The target is a fungal-type protein kinase domain-containing protein from Helotiales, possibly a single domain of it.

Target sequence: MKDSATAQWNIHINSSDLIKLKTGFESADMNDRWDITPKEADENGIIYIHISRSWTQEDHFILALKLNEEDGAEITSITWDQTVGEYRRDEESAKKQVVAVCRMMLECEFEALPFYDLRVLWSSRR

Starting minibinder sequence: MSLLIILLIEFFRFMFGYPPDNGEDVLEAIKNIKMPERSYKFLIRAVEEELKNEEDEGLSEEEKEELQEILEELKRRRKQ

In silico complex, binder last:
């Protein structure tokens, strides 16, 4: 990640979504797709989920999860690469794009968040 | 080229690393890349709304035919 930024997010995800994020996703074909790799919890119990390009293994998104004692987890923060070719990915775009990846590749629900259509996903291109 | 085709190009580039340049390349991407069920639902919804939505009714007959062809292929691939 060459041009990282971090923002607080503090959204709740249910146990089903948590299980899917902790399972992850490894691309099996030759297209440059997304890999979703959970890391072991750190000293404070925070689980980091790395969303990387499968060919290069370069991280584009990292989600910080704090387990909820009763149900699921909180996504406390997002770290993302702000440089996408000649375009800059801002916080709003990063949040929407990582949700889209997780919804499509892992079948996560993200019940706290709205549906993001195609027009909304790319609205902040620079 | 229609706005929706531009957005579909960005979708395939982002999700699958496939860089289509136009609607014909988008159609080829759909034919050659098997996507998760939720991707089909997402794209089908987007194309159906574009064909139906009167606020975006600036489509030429050629663009409508192109989007209809894309819609039919999405539905076909979803069922495979």
């Amino acid at each position: 990640m060459k041009d990282s930024a971090t923002a607080q997010w503090n959204i709740h995800i249910n146990s089903s979504d948590l299980i899917k994020l902790k399972t992850g996703f490894e691309s099996a074909d030759m297209n440059d797709r997304w890999d979703i790799t959970p890391k072991e919890a750190d000293e404070n119990g925070i689980i980091y989920i790395h969303i990387s390009r499968s060919w290069t293994q370069e991280d584009h998104f990292i989600l910080a999860l704090k387990l909820n004692e009763e149900d699921g987890a909180e996504i406390t923060s997002i770290t993302w690469d702000q440089t996408v070719g000649e375009y800059r990915r801002d916080e709003e775009s990063a949040k929407k794009q990582v949700v889209a990846v997780c919804r499509m590749m892992l079948e996560c629900e993200f019940e706290a968040l709205p549906f993001y259509d195609l027009r909304v996903l790319w609205s902040s291109r620079r | 080229m229609s706005l929706l085709i531009i957005l579909l190009i960005e979708f395939f580039r982002f999700m699958f690393g496939y860089p289509p340049d136009n609607g014909e390349d988008v159609l080829e991407a759909i034919k050659n890349i098997k996507m998760p069920e939720r991707s089909y639902k997402f794209l089908i919804r987007a194309v159906e709304e574009e064909l139906k939505n009167e606020e975006d009714e600036g489509l030429s007959e050629e663009e409508k035919e192109e989007l209809q062809e894309i819609l039919e292929e999405l539905k076909r691939r979803r069922k495979q």

All structures and outcomes are computed predictions, with no laboratory measurement behind them.

The first mutant carries Leu8→Thr and Lys34→Gln. Binder Leu8, in helix 1, rests against target Leu118, while Lys34, in a loop, grazes target Arg33. Introducing the pair is predicted to lower binding sharply. No reliable complex emerges, so new contacts cannot be assigned, although a small polar threonine may cover Leu118 poorly. The starting sequence remains the working design.

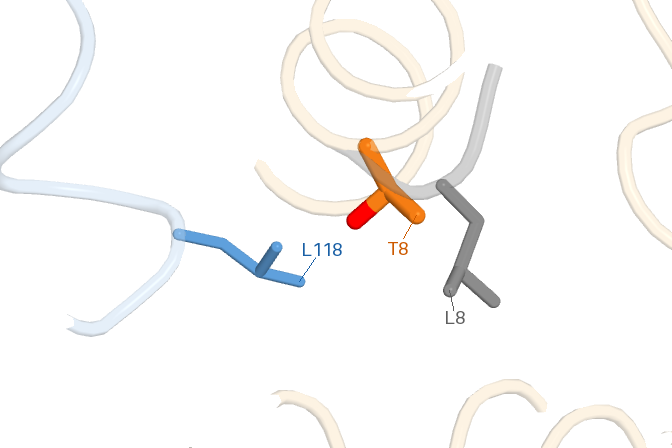
Binder Leu8→Thr, with the old side chain in gray, the new one in orange and target Leu118 in blue. Here and below, any dashes link polar atoms that lie close in one sampled model; a bond that most other predictions lack is treated as absent in the text.

Glu10→Ala and Phe16→Arg both alter helix 1, where Glu10 lies against target Trp122 and forms a salt bridge with Arg125, and Phe16 contacts target Arg33. When they are tried together, modelled binding drops steeply, and neither is kept. The binder's placement is uncertain. Alanine cannot form the salt bridge, and arginine may be repelled by target Arg33.

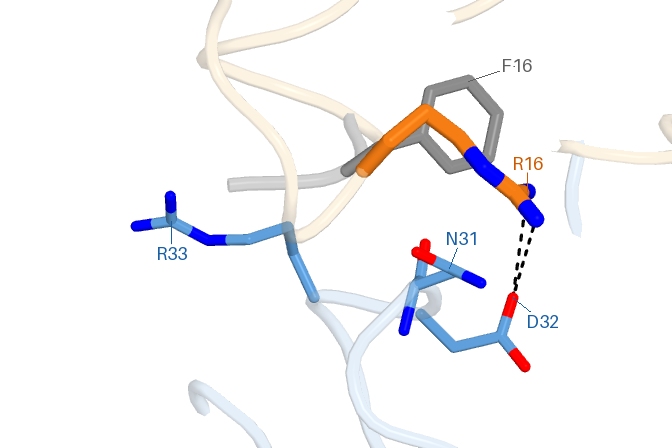
Binder Phe16→Arg beside target Asn31, Asp32 and Arg33.

Arg38→Ser is paired with Phe42→Val in helix 3. Binder Arg38 hydrogen-bonds to the target backbone at Arg103, Glu107 and Cys108 and forms a salt bridge with Glu109. Binder Phe42 sits among target Met104, Phe115, Asp117, Leu118 and Leu121. This mutant's predicted affinity is decreased relative to the working design, which stands. The serine keeps only the bond to Arg103 and the valine touches only Phe115, suggesting that both are too short for their sites.

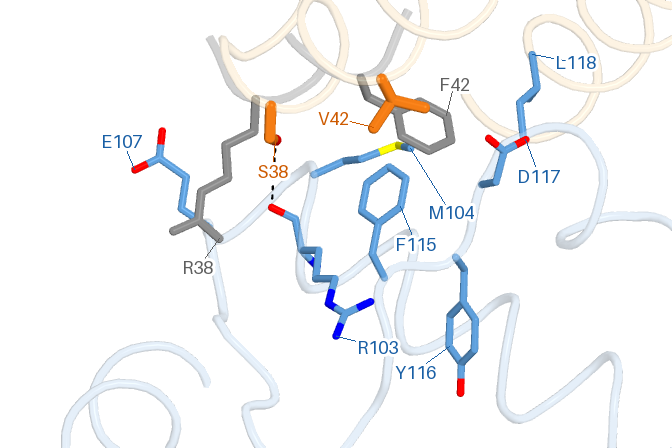
Binder Arg38→Ser and Phe42→Val with target Arg103, Met104, Glu107, Phe115 and Leu118.

The next mutant combines Arg38→Met, at the same polar network, with Ala46→Thr, where helix 3 meets target Leu118. Computed binding is down against the working design, and the pair is discarded. The threonine still touches Leu118, while binder Pro36 gains target Met105 and binder Phe42 loses target Leu121. The methionine lies against target Glu107 without hydrogen bonds or a salt bridge, so length alone probably cannot replace arginine's charged head.

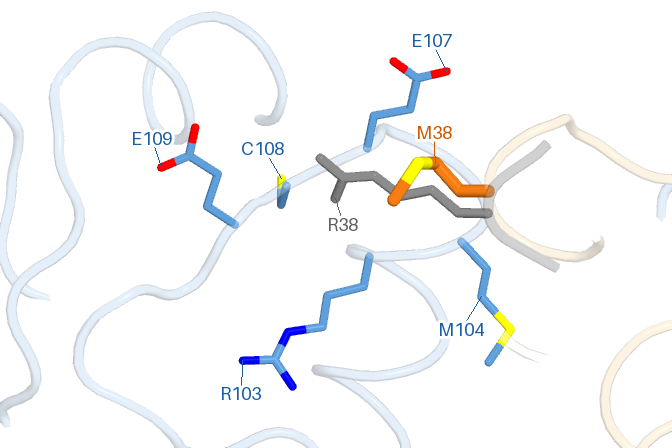
Binder Arg38→Met near target Arg103, Glu107, Cys108 and Glu109.

Leu4→Phe enlarges a helix 1 residue that brushes target Leu118, and Phe42→Tyr adds a hydroxyl to the ring beside target Met104 and Phe115. Introducing both is expected to lower binding, so the working design is unchanged. The new phenylalanine settles on Leu118, and the tyrosine hydrogen-bonds to the target backbone at Tyr116 and Leu118 but loses Leu121. These mostly added contacts do not explain the decline.

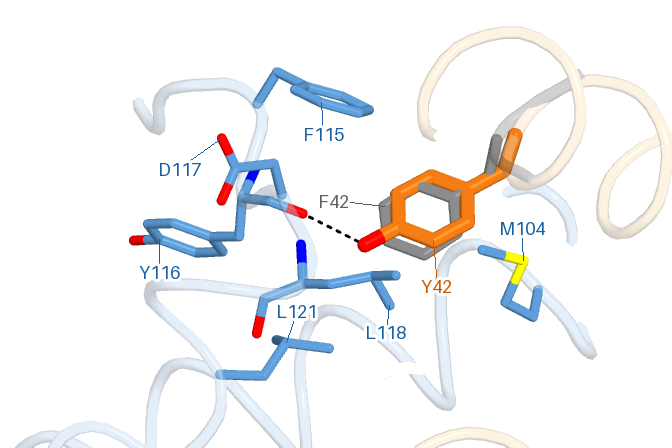
Binder Phe42→Tyr among target Met104, Phe115, Tyr116, Leu118 and Leu121.

Leu8→Val and Phe16→Lys change the helix 1 residues that touch target Leu118 and Arg33, respectively. With both in place, predicted binding drops heavily, and the mutant is set aside. No dependable bound arrangement is found. Valine may fall short of Leu118, and lysine would bring a positive charge near Arg33.

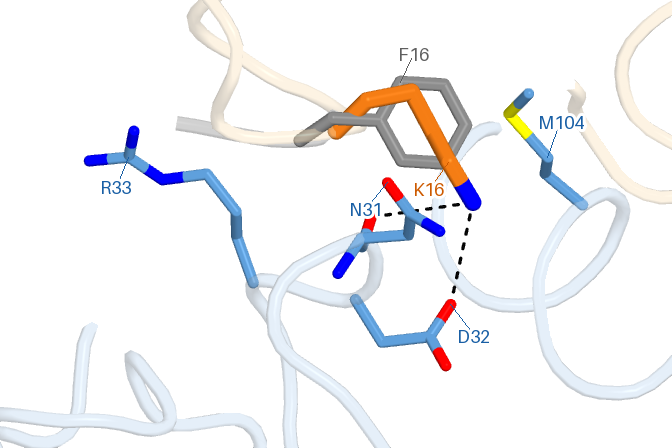
Binder Phe16→Lys with target Asn31, Asp32, Arg33 and Met104.

Phe16→Gly removes the ring beside target Arg33, while Arg45→Glu reverses the charge of a helix 3 residue lying on target Phe115. The mutant's computed affinity is greatly decreased, and the working design stands. The complex is too uncertain to read. Glycine may loosen helix 1, and glutamate probably suits an aromatic face less well than arginine does.

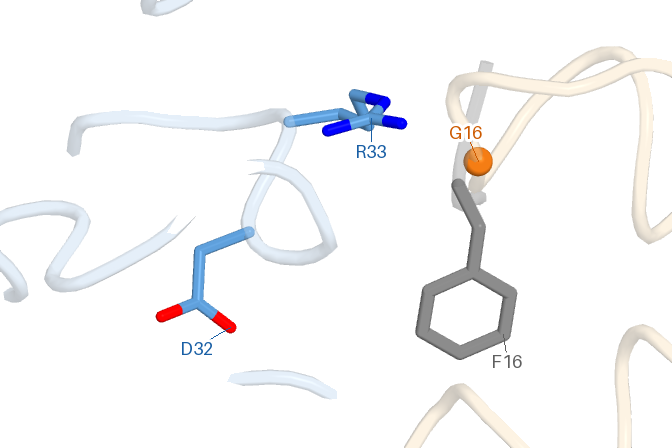
Binder Phe16→Gly next to target Asp32 and Arg33.

Phe14→Leu comes with Phe16→Glu, again beside target Arg33. Binder Phe14, in helix 1, nests among target Trp34, Gln97, Val101 and Trp122, and its backbone hydrogen-bonds to Trp34 and Arg53. Predicted binding is far down against the working design, and both substitutions are dropped. No trustworthy placement results. Charges of either sign at position 16 have now accompanied large losses, which hints that the ring matters, though each came with another substitution.

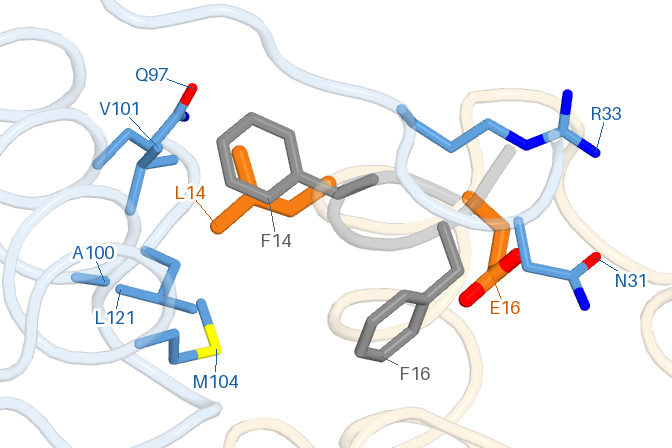
Binder Phe14→Leu and Phe16→Glu with target Arg33, Gln97, Val101 and Met104.

Gly17→Asp alters a loop residue that shares a backbone hydrogen bond with target Asp32, and Arg45→Ile replaces the side chain on target Phe115. Introducing them is predicted to lower binding, and neither is retained. The aspartate forms a salt bridge with target Arg33, and its backbone bond moves to target Asn31. The isoleucine makes no lasting contact. The shifted loop or the loss at Phe115 may outweigh the new charge pair.

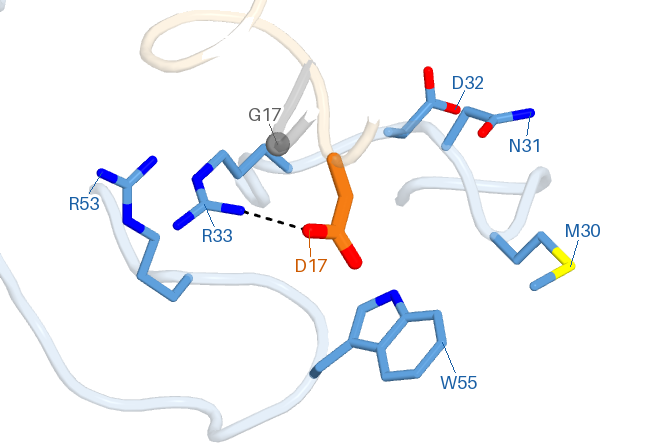
Binder Gly17→Asp near target Asn31, Asp32 and Arg33.

Phe16→Tyr adds a hydroxyl to the ring against target Arg33, and Glu57→Tyr replaces a helix 3 residue with no stable target contact. When this pair is tried, modelled binding rises, and the mutant becomes the working design. Binder Tyr16 keeps Arg33 and also reaches target Met105, while binder Tyr57 lies against target Arg119. Binder Phe42 loses target Leu121. Aromatic rings pack well against arginine, so either tyrosine could account for the gain.

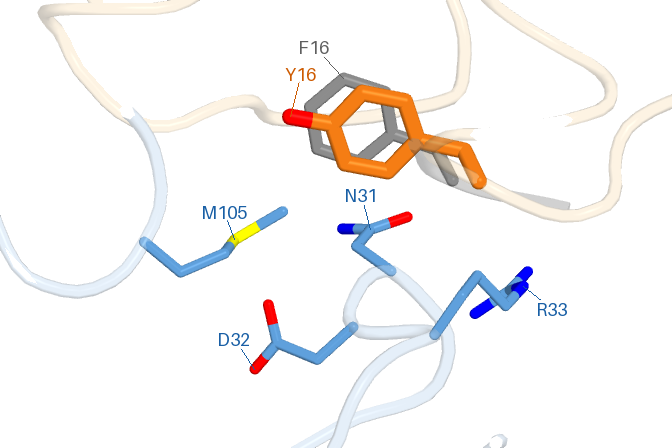
Binder Phe16→Tyr with target Asn31, Asp32, Arg33 and Met105.

Ile6→Glu changes a helix 1 position with no regular target partner, and Phe42→Asn replaces the ring touching target Met104, Phe115, Asp117 and Leu118. This mutant's predicted affinity is much decreased relative to the working design, which is kept. The asparagine touches only Phe115, and binder Arg38 loses its bonds to the backbone of target Arg103 and Glu107, lying close to the like charge of Arg103. Removing the ring may unsettle neighbouring contacts, though the glutamate could also disturb the binder's fold.

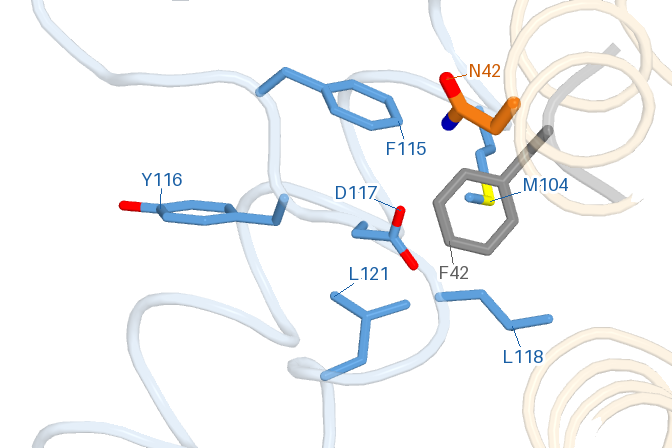
Binder Phe42→Asn among target Met104, Phe115, Asp117 and Leu118.

Pro36→Thr, at a loop residue that skims target Met104 and Met105, is combined with Phe42→Tyr at the site lined by target Phe115 and Leu118. Computed binding is up against the working design, and both are carried forward. Binder Thr36 lies against both methionines and hydrogen-bonds to the Met104 backbone. Binder Tyr42 preserves the ring's packing and bonds to the target backbone at Tyr116, Asp117 and Leu118. These bonds plausibly help, but the same tyrosine accompanied a decline alongside Leu4→Phe, so it cannot be credited alone.

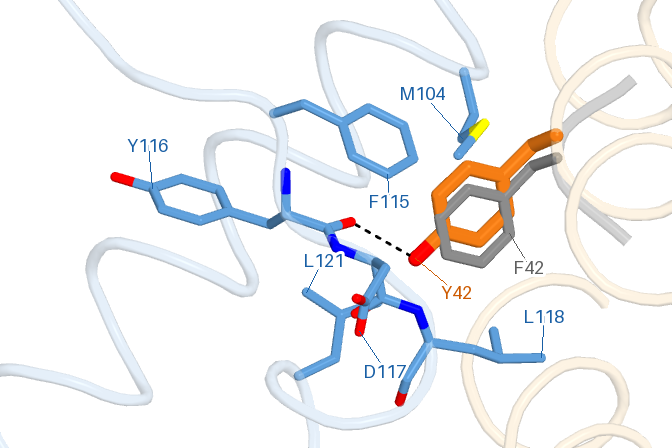
Binder Phe42→Tyr beside target Phe115, Tyr116, Asp117 and Leu118.

Ile33→Thr and Leu43→Tyr affect marginal contacts, the first from a loop to target Asn31 and Arg33, the second from helix 3 to target Leu118. Introducing them is expected to lower binding greatly, and they are not adopted. The threonine has no settled contact, and the tyrosine only grazes target Met104. Binder Glu10 loses its salt bridge to target Arg125, and binder Tyr42 its bond to target Asp117, perhaps because packing within the binder shifts.

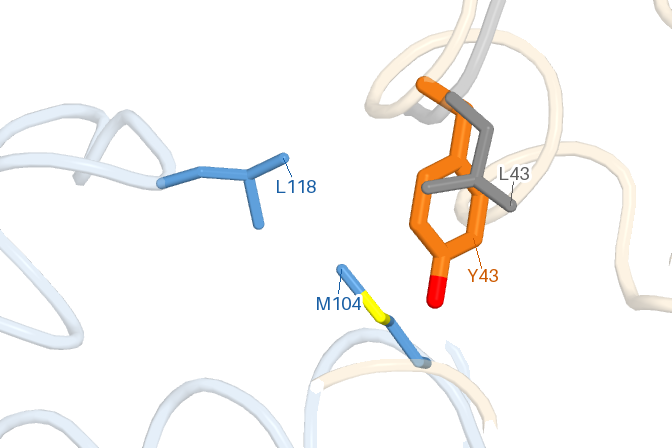
Binder Leu43→Tyr with target Met104 and Leu118.

Ser39→Ile enlarges a helix 3 residue in slight contact with target Met104, while Tyr57→Glu restores the starting residue in place of the ring on target Arg119. With both made, predicted binding drops, leaving the working design as it is. The isoleucine rests on Met104, but position 57 disengages, binder Met15 loses target Ala100 and Val101, and binder Tyr16 loses target Met105. Either the missing ring or crowding near Met104 could be responsible.

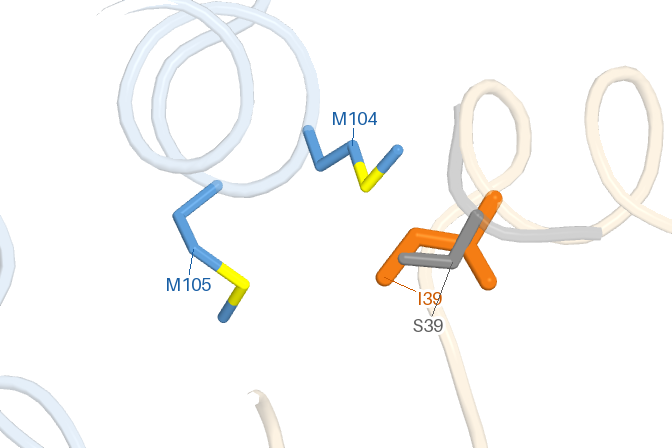
Binder Ser39→Ile beside target Met104 and Met105.

Phe14→Glu places a charge among target Trp34, Gln97, Val101 and Trp122, and Arg45→Phe exchanges the arginine on target Phe115 for a ring. The mutant's modelled affinity is sharply decreased, and it is rejected. The glutamate keeps the backbone bonds and gains a salt bridge with target Arg53, but of its packing partners only Trp122 remains. The new phenylalanine touches target Phe115 and Asp117. A salt bridge probably cannot repay the lost aromatic packing at position 14.

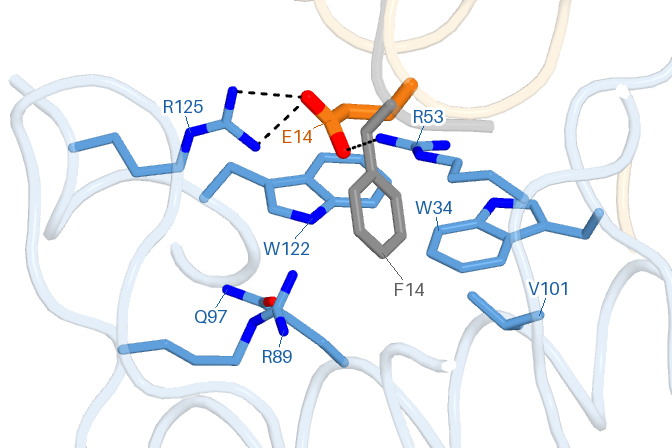
Binder Phe14→Glu among target Trp34, Arg53, Gln97, Val101 and Trp122.

Ser39→His and Arg45→Leu replace the helix 3 residues that brush target Met104 and lie on target Phe115, respectively. Predicted binding is far down against the working design, and neither is kept. The histidine presses on Met104, the leucine scarcely reaches Phe115, and binder Thr36 loses its bond to target Met104 and its contact with Met105. As with isoleucine, bulk at position 39 may displace neighbouring contacts.

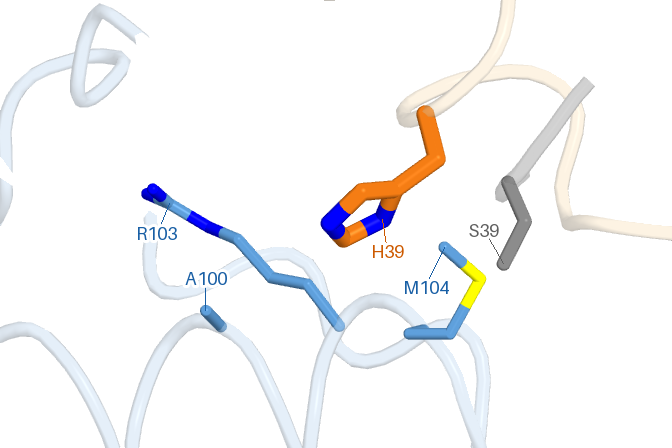
Binder Ser39→His near target Ala100, Arg103 and Met104.

The best design overall carries Phe16→Tyr, Pro36→Thr, Phe42→Tyr and Glu57→Tyr. Its interface is modelled with confidence, and it is predicted to bind far better than the starting design.

Final sequence: MSLLIILLIEFFRFMYGYPPDNGEDVLEAIKNIKMTERSYKYLIRAVEEELKNEEDYGLSEEEKEELQEILEELKRRRKQ

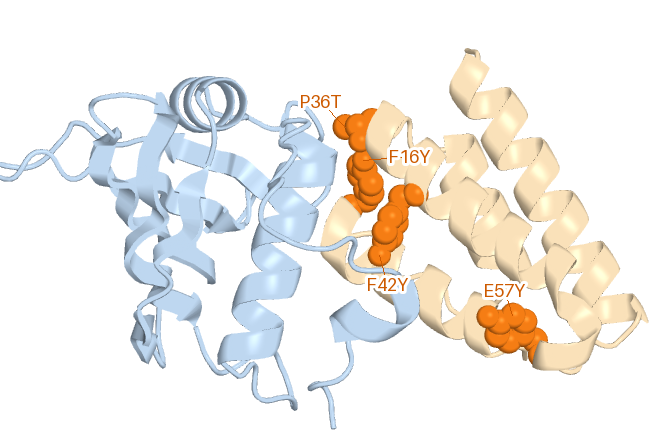
The whole final complex, with the target in pale blue, the binder in pale orange and side chains that differ from the start as orange spheres.

Against this target, the predictions favor a largely hydrophobic face on binder helix 1. Phe14 sits against target Trp34, Val101 and Trp122, Met15 against target Met104 and Met105, and Leu7 and Phe11 against target Leu118. They also favor an aromatic ring at binder position 16, beside target Arg33, and another at 42, beside target Phe115. Tyrosine fills both in the best design, together with Thr36 bonded to the backbone of target Met104 and Tyr57 on target Arg119. The polar anchors are binder Arg38, which engages the target backbone and Glu109, and binder Glu10 and Glu50, which pair with target Arg125 and Arg119.

Because substitutions come in pairs, individual preferences remain inferences. Within that limit, the predictions favor keeping binder Leu8, Arg38 and Arg45, and avoiding non-aromatic residues at positions 14, 16 and 42 and bulky ones at 39.